Substitutions in a minibinder designed against HPr

The target was the phosphocarrier protein HPr.

Target sequence: MKSFDYVIKDPVGMHARPAAVLAKLVKESMTDVIITANGKSVDASQLMLVMGMGIKMGTKINVTIEGAKEEEAEEKLKEFFESRL

Starting binder sequence: SKDFEKLLEIGIDEMDREEYIMLLEEAYEILKKIVESKKDEIFSSFRDELKELEKILKEAEKIKDKEELKEIVKNSIPGKMDRILKAYEAINQ

Backbone model:
């Protein structure tokens, strides 16, 4: 299992475009990814549930990744957040 | 509640075909879980919406043109998801 924290920098927050890109990335990784924010935890492959978490600029999130390729998935997810959020 | 609809609208025009299908599939699965919960006050109000979305998803899966699919999604999802997500949260509490 891999886990990391991230503080959202995008002034709009987790809007539909990055949520869709995230969900696609998670589905392609073949790993189980959970985002925890604002007292909620959701499957990161579910873009509508992710948008419903109330993630905005300054929100600290936790990302947990579990699966055979969790190290590769962690690297790609960190790159996604740094580049898109 | 209107914050969710704003977040959806910001990115919806820029999605690709695969992402539009993902959006419809997720909306369908959320509605299905609400209806299958059989909580009386929620269940009956969403049954017709589930049937309609099922038809839309089946039609959408046959569409290859991204612009056509975008219009289907924009006519089917925005404006409805606040109510659906609130119901989904209620069945999971």
């Amino acid at each position: 299992m891999k886990s990391f924290d991230y503080v959202i920098k995008d002034p709009v927050g987790m809007h539909a475009r990055p949520a869709a890109v995230l969900a696609k990335l998670v589905k392609e990784s073949m790993t189980d990814v959970i985002i925890t924010a604002n007292g909620k935890s959701v499957d990161a492959s579910q873009l509508m549930l992710v948008m419903g978490m109330g993630i905005k600029m300054g929100t600290k999130i936790n990302v947990t990744i579990e699966g055979a390729k969790e190290e590769e998935a962690e690297e790609k997810l960190k790159e996604f957040f740094e580049s898109r959020l | 509640s209107k914050d969710f609809e704003k977040l959806l609208e910001i990115g919806i025009d820029e999605m690709d075909r695969e992402e539009y299908i993902m959006l419809l599939e997720e909306a369908y699965e959320i509605l299905k879980k609400i209806v299958e919960s059989k909580k009386d006050e929620i269940f009956s109000s969403f049954r017709d919406e589930l049937k309609e979305l099922e038809k839309i998803l089946k039609e959408a899966e046959k569409i290859k043109d991204k612009e056509e699919l975008k219009e289907i999604v924009k006519n089917s999802i925005p404006g409805k998801m606040d109510r659906i997500l609130k119901a989904y949260e209620a069945i999971n509490q």

All structures and binding outcomes described here were computed with a model, and none was measured.

The first mutant changed the binder from L to F at position 7, I to V at 10, L to M at 23 and E to L at 26. It came out far behind the starting design in the prediction, with no reliable bound structure. In the first helix, L7 and I10 had rested against the target's H15. In the second, L23 had touched the target's L47 and M48, while E26 hydrogen-bonded to the target backbone from L47 to L49. Leucine's side chain cannot make those bonds, though with four changes the blame could not be assigned.

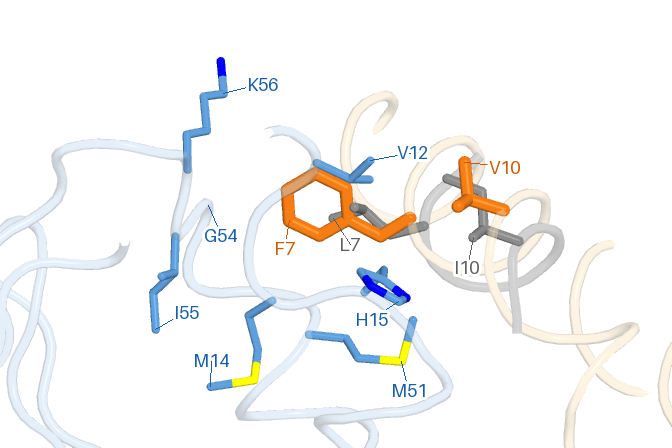
L to F at 7 and I to V at 10 near the target's H15 and M51, with old side chains gray, new ones orange and target residues blue. Here and below, any dashes link polar atoms that lie close in one sampled model; the description keeps to bonds found in a majority of the models.

Next came E to W at position 18 and A to I at 27, both in the second helix. The prediction put this mutant far behind and could not place it confidently on the target. E18 had formed a salt bridge with the target's K24, and A27 had sat against the target's M48. Losing the charge or crowding the methionine could each have been responsible.

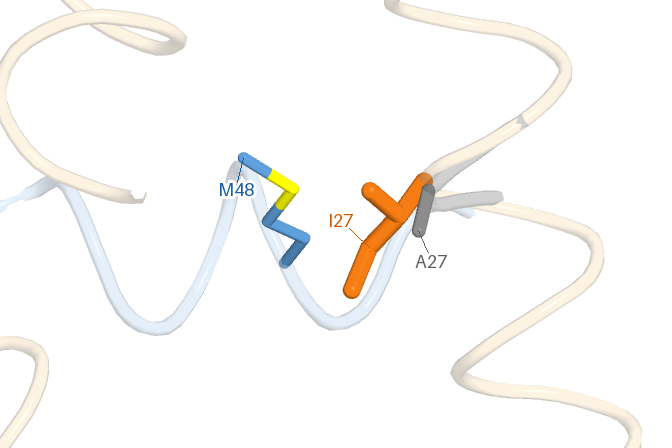
A to I at 27 beside the target's M48.

A single substitution, I to L at position 12, also came out far behind in the prediction, without a trustworthy complex. I12, in the first helix, had only grazed the target's A16, so the contacts did not explain why such a conservative swap mattered.

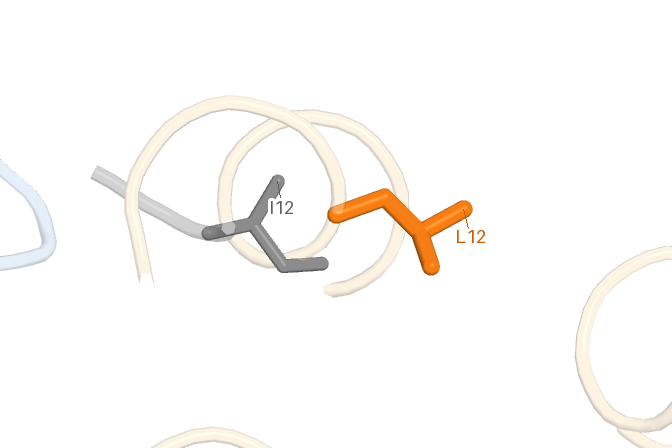
I to L at 12, with no target residue near enough to draw.

Combining L to M at position 8 with E to I at 26 left the binder far behind in the prediction, its placement uncertain. L8 had only brushed the target's A16 and M51. The more obvious loss was the E26 carboxylate, since isoleucine offers nothing to the backbone NH groups at the start of the target's L47 helix.

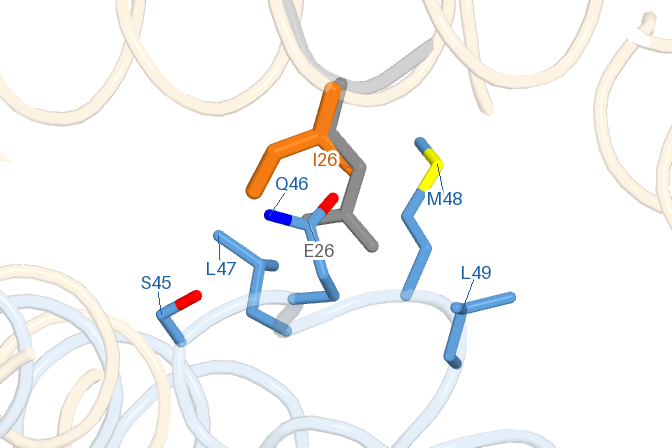
E to I at 26, overlaid on the earlier design's pose, near target residues S45 to L49.

A related mutant paired L to M at position 8 with E to T at 26. It too came out far behind, with no dependable predicted complex. Threonine can hydrogen-bond, but it is short and neutral, and may have been unable to replace the acid. Because both mutants shared M8, neither isolated position 26.

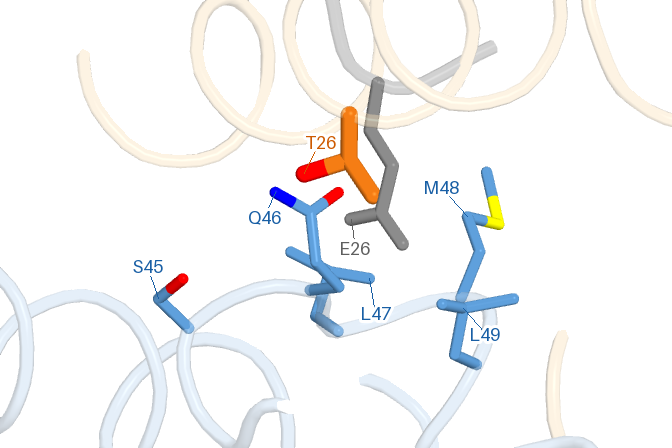
E to T at 26 near target residues S45 to L49.

With L to M at position 7 and L to A at 50, the binder came out ahead in the prediction and became the current lead. M7 kept the contact with the target's H15 and the backbone hydrogen bond to A16, and also reached the target's M14 and M51. A long, flexible side chain plausibly suited this patch. Nearby, the binder's D3 gained the target's G52 and G54, and L8 settled against M51, although E89 lost its salt bridge to the target's K40. Position 50 had no steady target contact either way, but an indirect contribution remained possible.

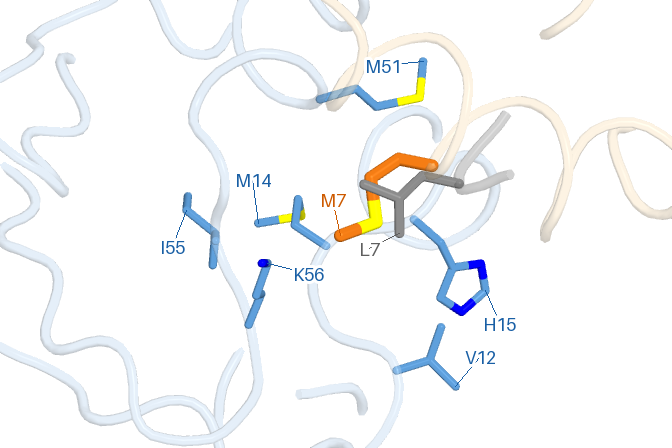
L to M at 7 among the target's M14, H15 and M51.

The following mutant added K to E at position 6, I to A at 10, E to D at 18 and K to A at 33. It came out ahead in the prediction, and all four were carried forward. E6 lightly touched the target's K56, where an acid should be more welcome than a lysine. A10 gave up the target's V12 but kept H15, D18 preserved the salt bridge to K24, and position 33 stayed clear of the interface. The binder's D16 also gained a salt bridge to the target's R17, and M22 reached A20. No single substitution could be credited.

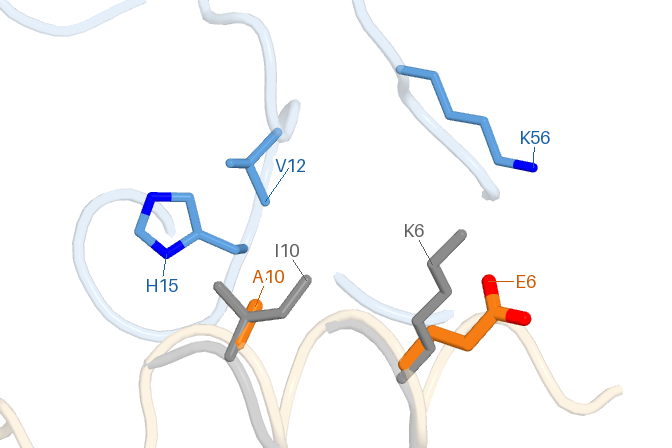
I to A at 10 and K to E at 6 with the target's V12, H15 and K56.

M to D at position 81, in the fifth helix, came out ahead in the prediction on its own and became the current lead. M81 had leaned on the target's M48, whereas aspartate hardly reached it. The binder's A27 also lost M48 and D3 lost G52, but E14, M15 and I30 gained contacts with the target's R17, A16 and L49, respectively. Removing bulk beside M48 may have let the binder seat itself better elsewhere.

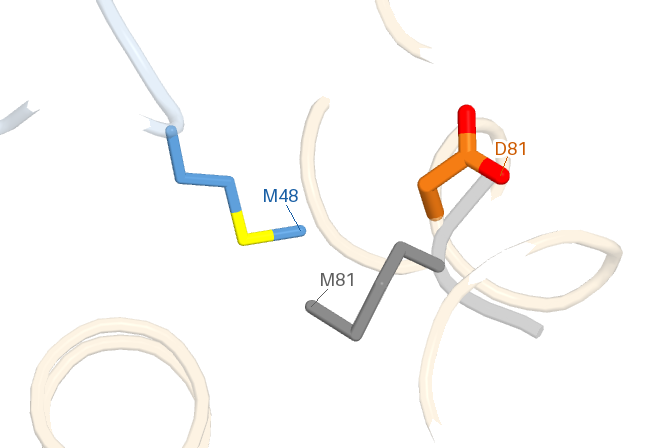
M to D at 81 beside the target's M48.

Another mutant carried E to D at position 14, M to S at 22, E to D at 26 and I to M at 30. In the prediction it came out behind the current lead. M22 had spanned the target's A20, A23, K24, K27 and L47, while serine managed only a faint touch on L47, making it the likeliest culprit. D26 kept the hydrogen bonds to the target backbone, M30 still met M48 and L49, and D14 traded packing against R17 for a backbone hydrogen bond. Elsewhere, the binder's E19 lost the target's K24 and L23 lost M48, while Y88 gained a hydrogen bond to Q46.

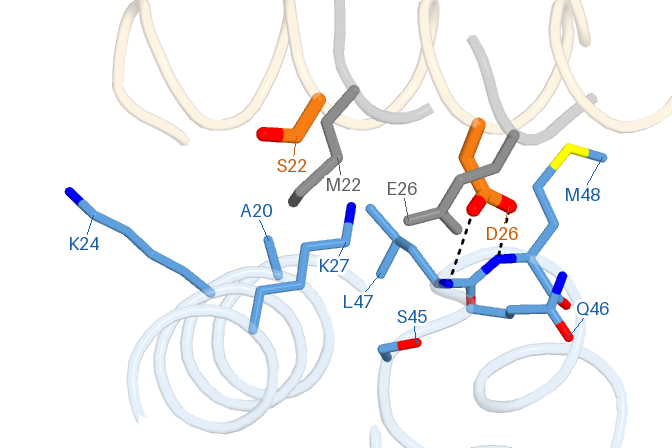
E to D at 26 and M to S at 22 near the target's A20, K24, K27 and S45 to M48.

Changing M to D at position 15 put the binder far behind in the prediction, and no convincing bound arrangement emerged. M15, in the loop between the first two helices, had covered the target's A16. A charged side chain was probably a poor partner for that small nonpolar surface, and may also have unsettled the loop.

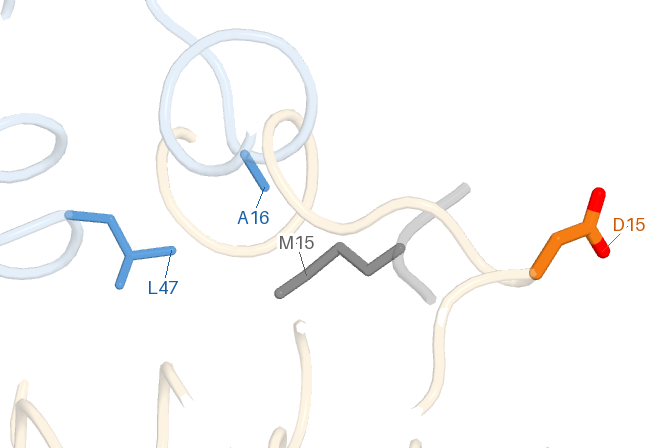
M to D at 15, overlaid on the earlier design's pose, near the target's A16 and L47.

The mutant with D to L at position 18 came out far behind in the prediction. The salt bridge to the target's K24 disappeared, and leucine found no steady contact in its place. The binder's M22 also slipped off the target's A20 and K27. Since both E and D had paired with K24, the negative charge seemed to matter more than side-chain length.

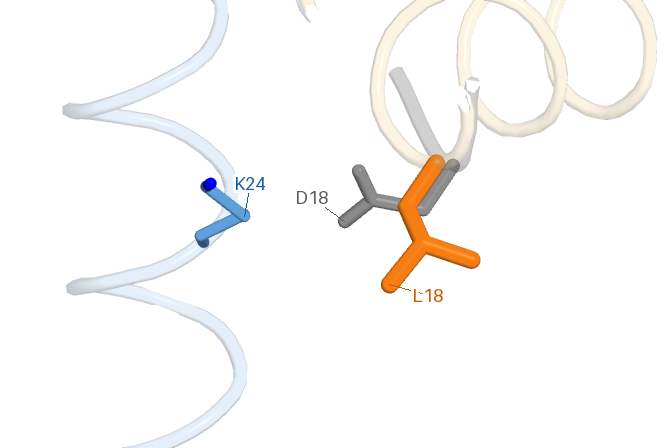
D to L at 18 beside the target's K24.

For L to G at position 8, the predicted result was again far behind the current lead. L8 had lain against the target's M51, and glycine lost that contact. The binder's F4 also let go of the target's M48 and M51, and M7 of M14. The leucine apparently supported a whole hydrophobic cluster, and glycine may additionally have loosened the first helix.

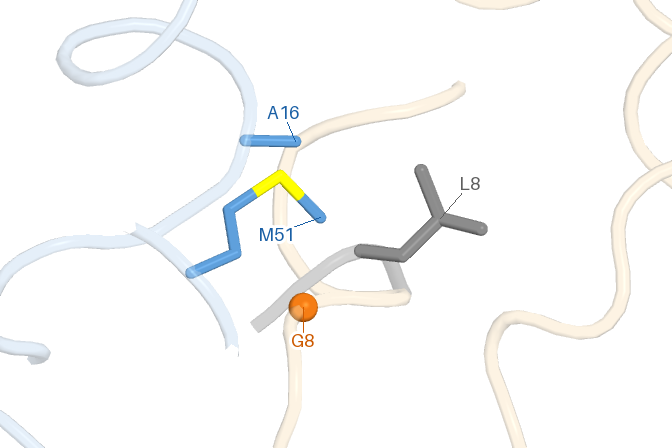
L to G at 8 near the target's A16 and M51.

E to G at position 89, near the end of the fifth helix, came out far behind in the prediction. The glutamate's salt bridge to the target's K40 had returned in the current lead, and glycine removed it. An earlier mutant had advanced while losing this bridge, so glycine's tendency to fray helices may have shared the blame.

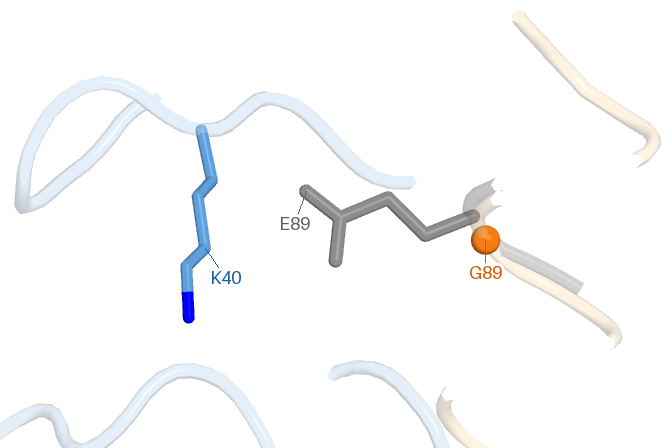
E to G at 89 beside the target's K40.

Together, M to K at position 7 and E to D at 19 came out behind in the prediction. K7 retained the target's M14, H15 and A16 and added a hydrogen bond to the backbone of I55, but lost M51, perhaps because a charged tip suits methionine poorly. D19 kept the target's A20 and the K24 salt bridge but lost the bridge to R17. The binder's D16 replaced D18 in pairing with K24, while D3 and M15 lost the target's G54 and A16.

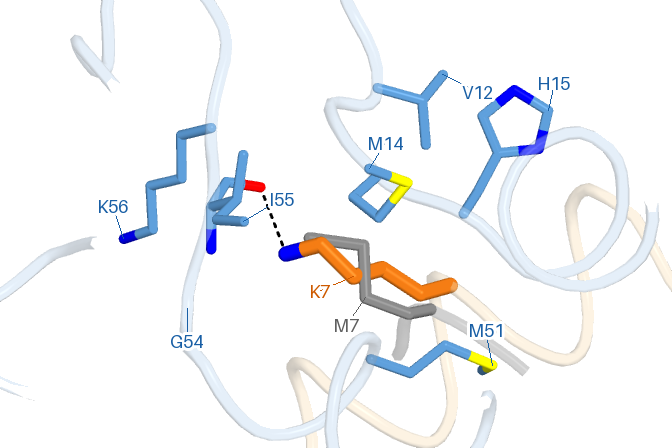
M to K at 7 near the target's M14, H15, M51 and I55.

A further mutant had E to H at position 14, D to N at 18, E to Y at 26 and L to M at 85. It came out far behind in the prediction, with no credible docking. Three acids vanished at once, those that had faced the target's R17, K24 and the L47 and M48 backbone. L85, which had touched M48, changed too, so no one cause could be singled out.

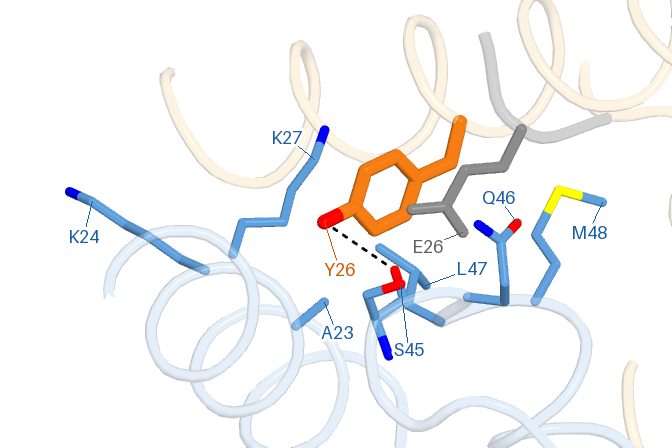
E to Y at 26 near the target's K27 and S45 to M48.

D to E at position 16 together with E to D at 19 came out ahead in the prediction and became the current lead. D19 held salt bridges to both R17 and K24 of the target and still touched A20, while loop residue 16 only skimmed R17 before and after. The contacts offered no clear reason for the gain. The result did suggest that D19 was acceptable, casting more suspicion on K7 in the earlier pairing.

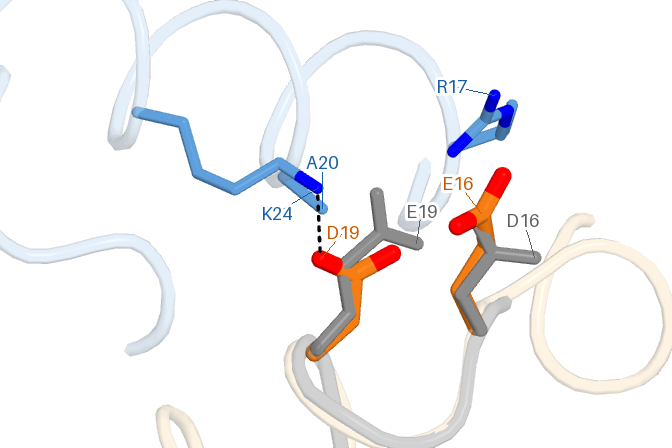
E to D at 19 and D to E at 16 with the target's R17, A20 and K24.

With D to L at position 81, the binder came out far behind in the prediction. Leucine pressed against the target's M48, and the binder's A27 regained that residue, much as with the original methionine. Both hydrophobic side chains at 81 thus fared worse than aspartate despite touching M48 more, suggesting that less bulk or a negative charge was preferred there.

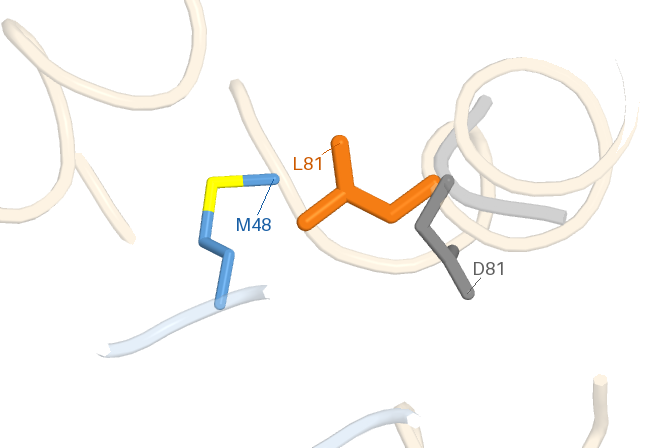
D to L at 81 beside the target's M48.

The best design overall was the mutant that introduced E16 and D19, which came out far ahead of the start in the prediction, with a confidently modelled interface. It also carried E6, M7, A10, D18, A33, A50 and D81.

Final binder sequence: SKDFEEMLEAGIDEMERDDYIMLLEEAYEILKAIVESKKDEIFSSFRDEAKELEKILKEAEKIKDKEELKEIVKNSIPGKDDRILKAYEAINQ

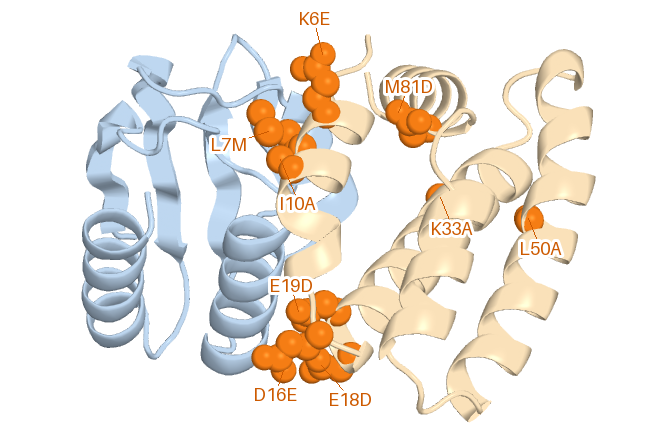
The final complex, with the target pale blue, the binder pale orange and side chains that differ from the start shown as orange spheres.

For this target, the predictions favored a hydrophobic center with acids around it. On the binder, F4, M7 and L8 covered the target's M51, with the flexible M7 also reaching M14 and H15. Nonpolar M15 covered the target's A16, and the long M22 stretched from A20 to L47. The binder's L23, I30, L85 and Y88 enclosed the target's L47, M48 and L49, although most of these were little tested.

Acids were favored at binder positions 18 and 19, facing the target's K24 and R17, and at 89, facing K40. The binder's E26 bonded to the backbone of the target's L47 and M48 and paired with K27. Every mutant lacking an acid there came out far behind, though always with other changes present. The predictions argued against glycine at binder positions 8 or 89, aspartate at 15, leucine at 12 or 18, and a large hydrophobic side chain at 81, and less firmly against lysine at 7 or serine at 22.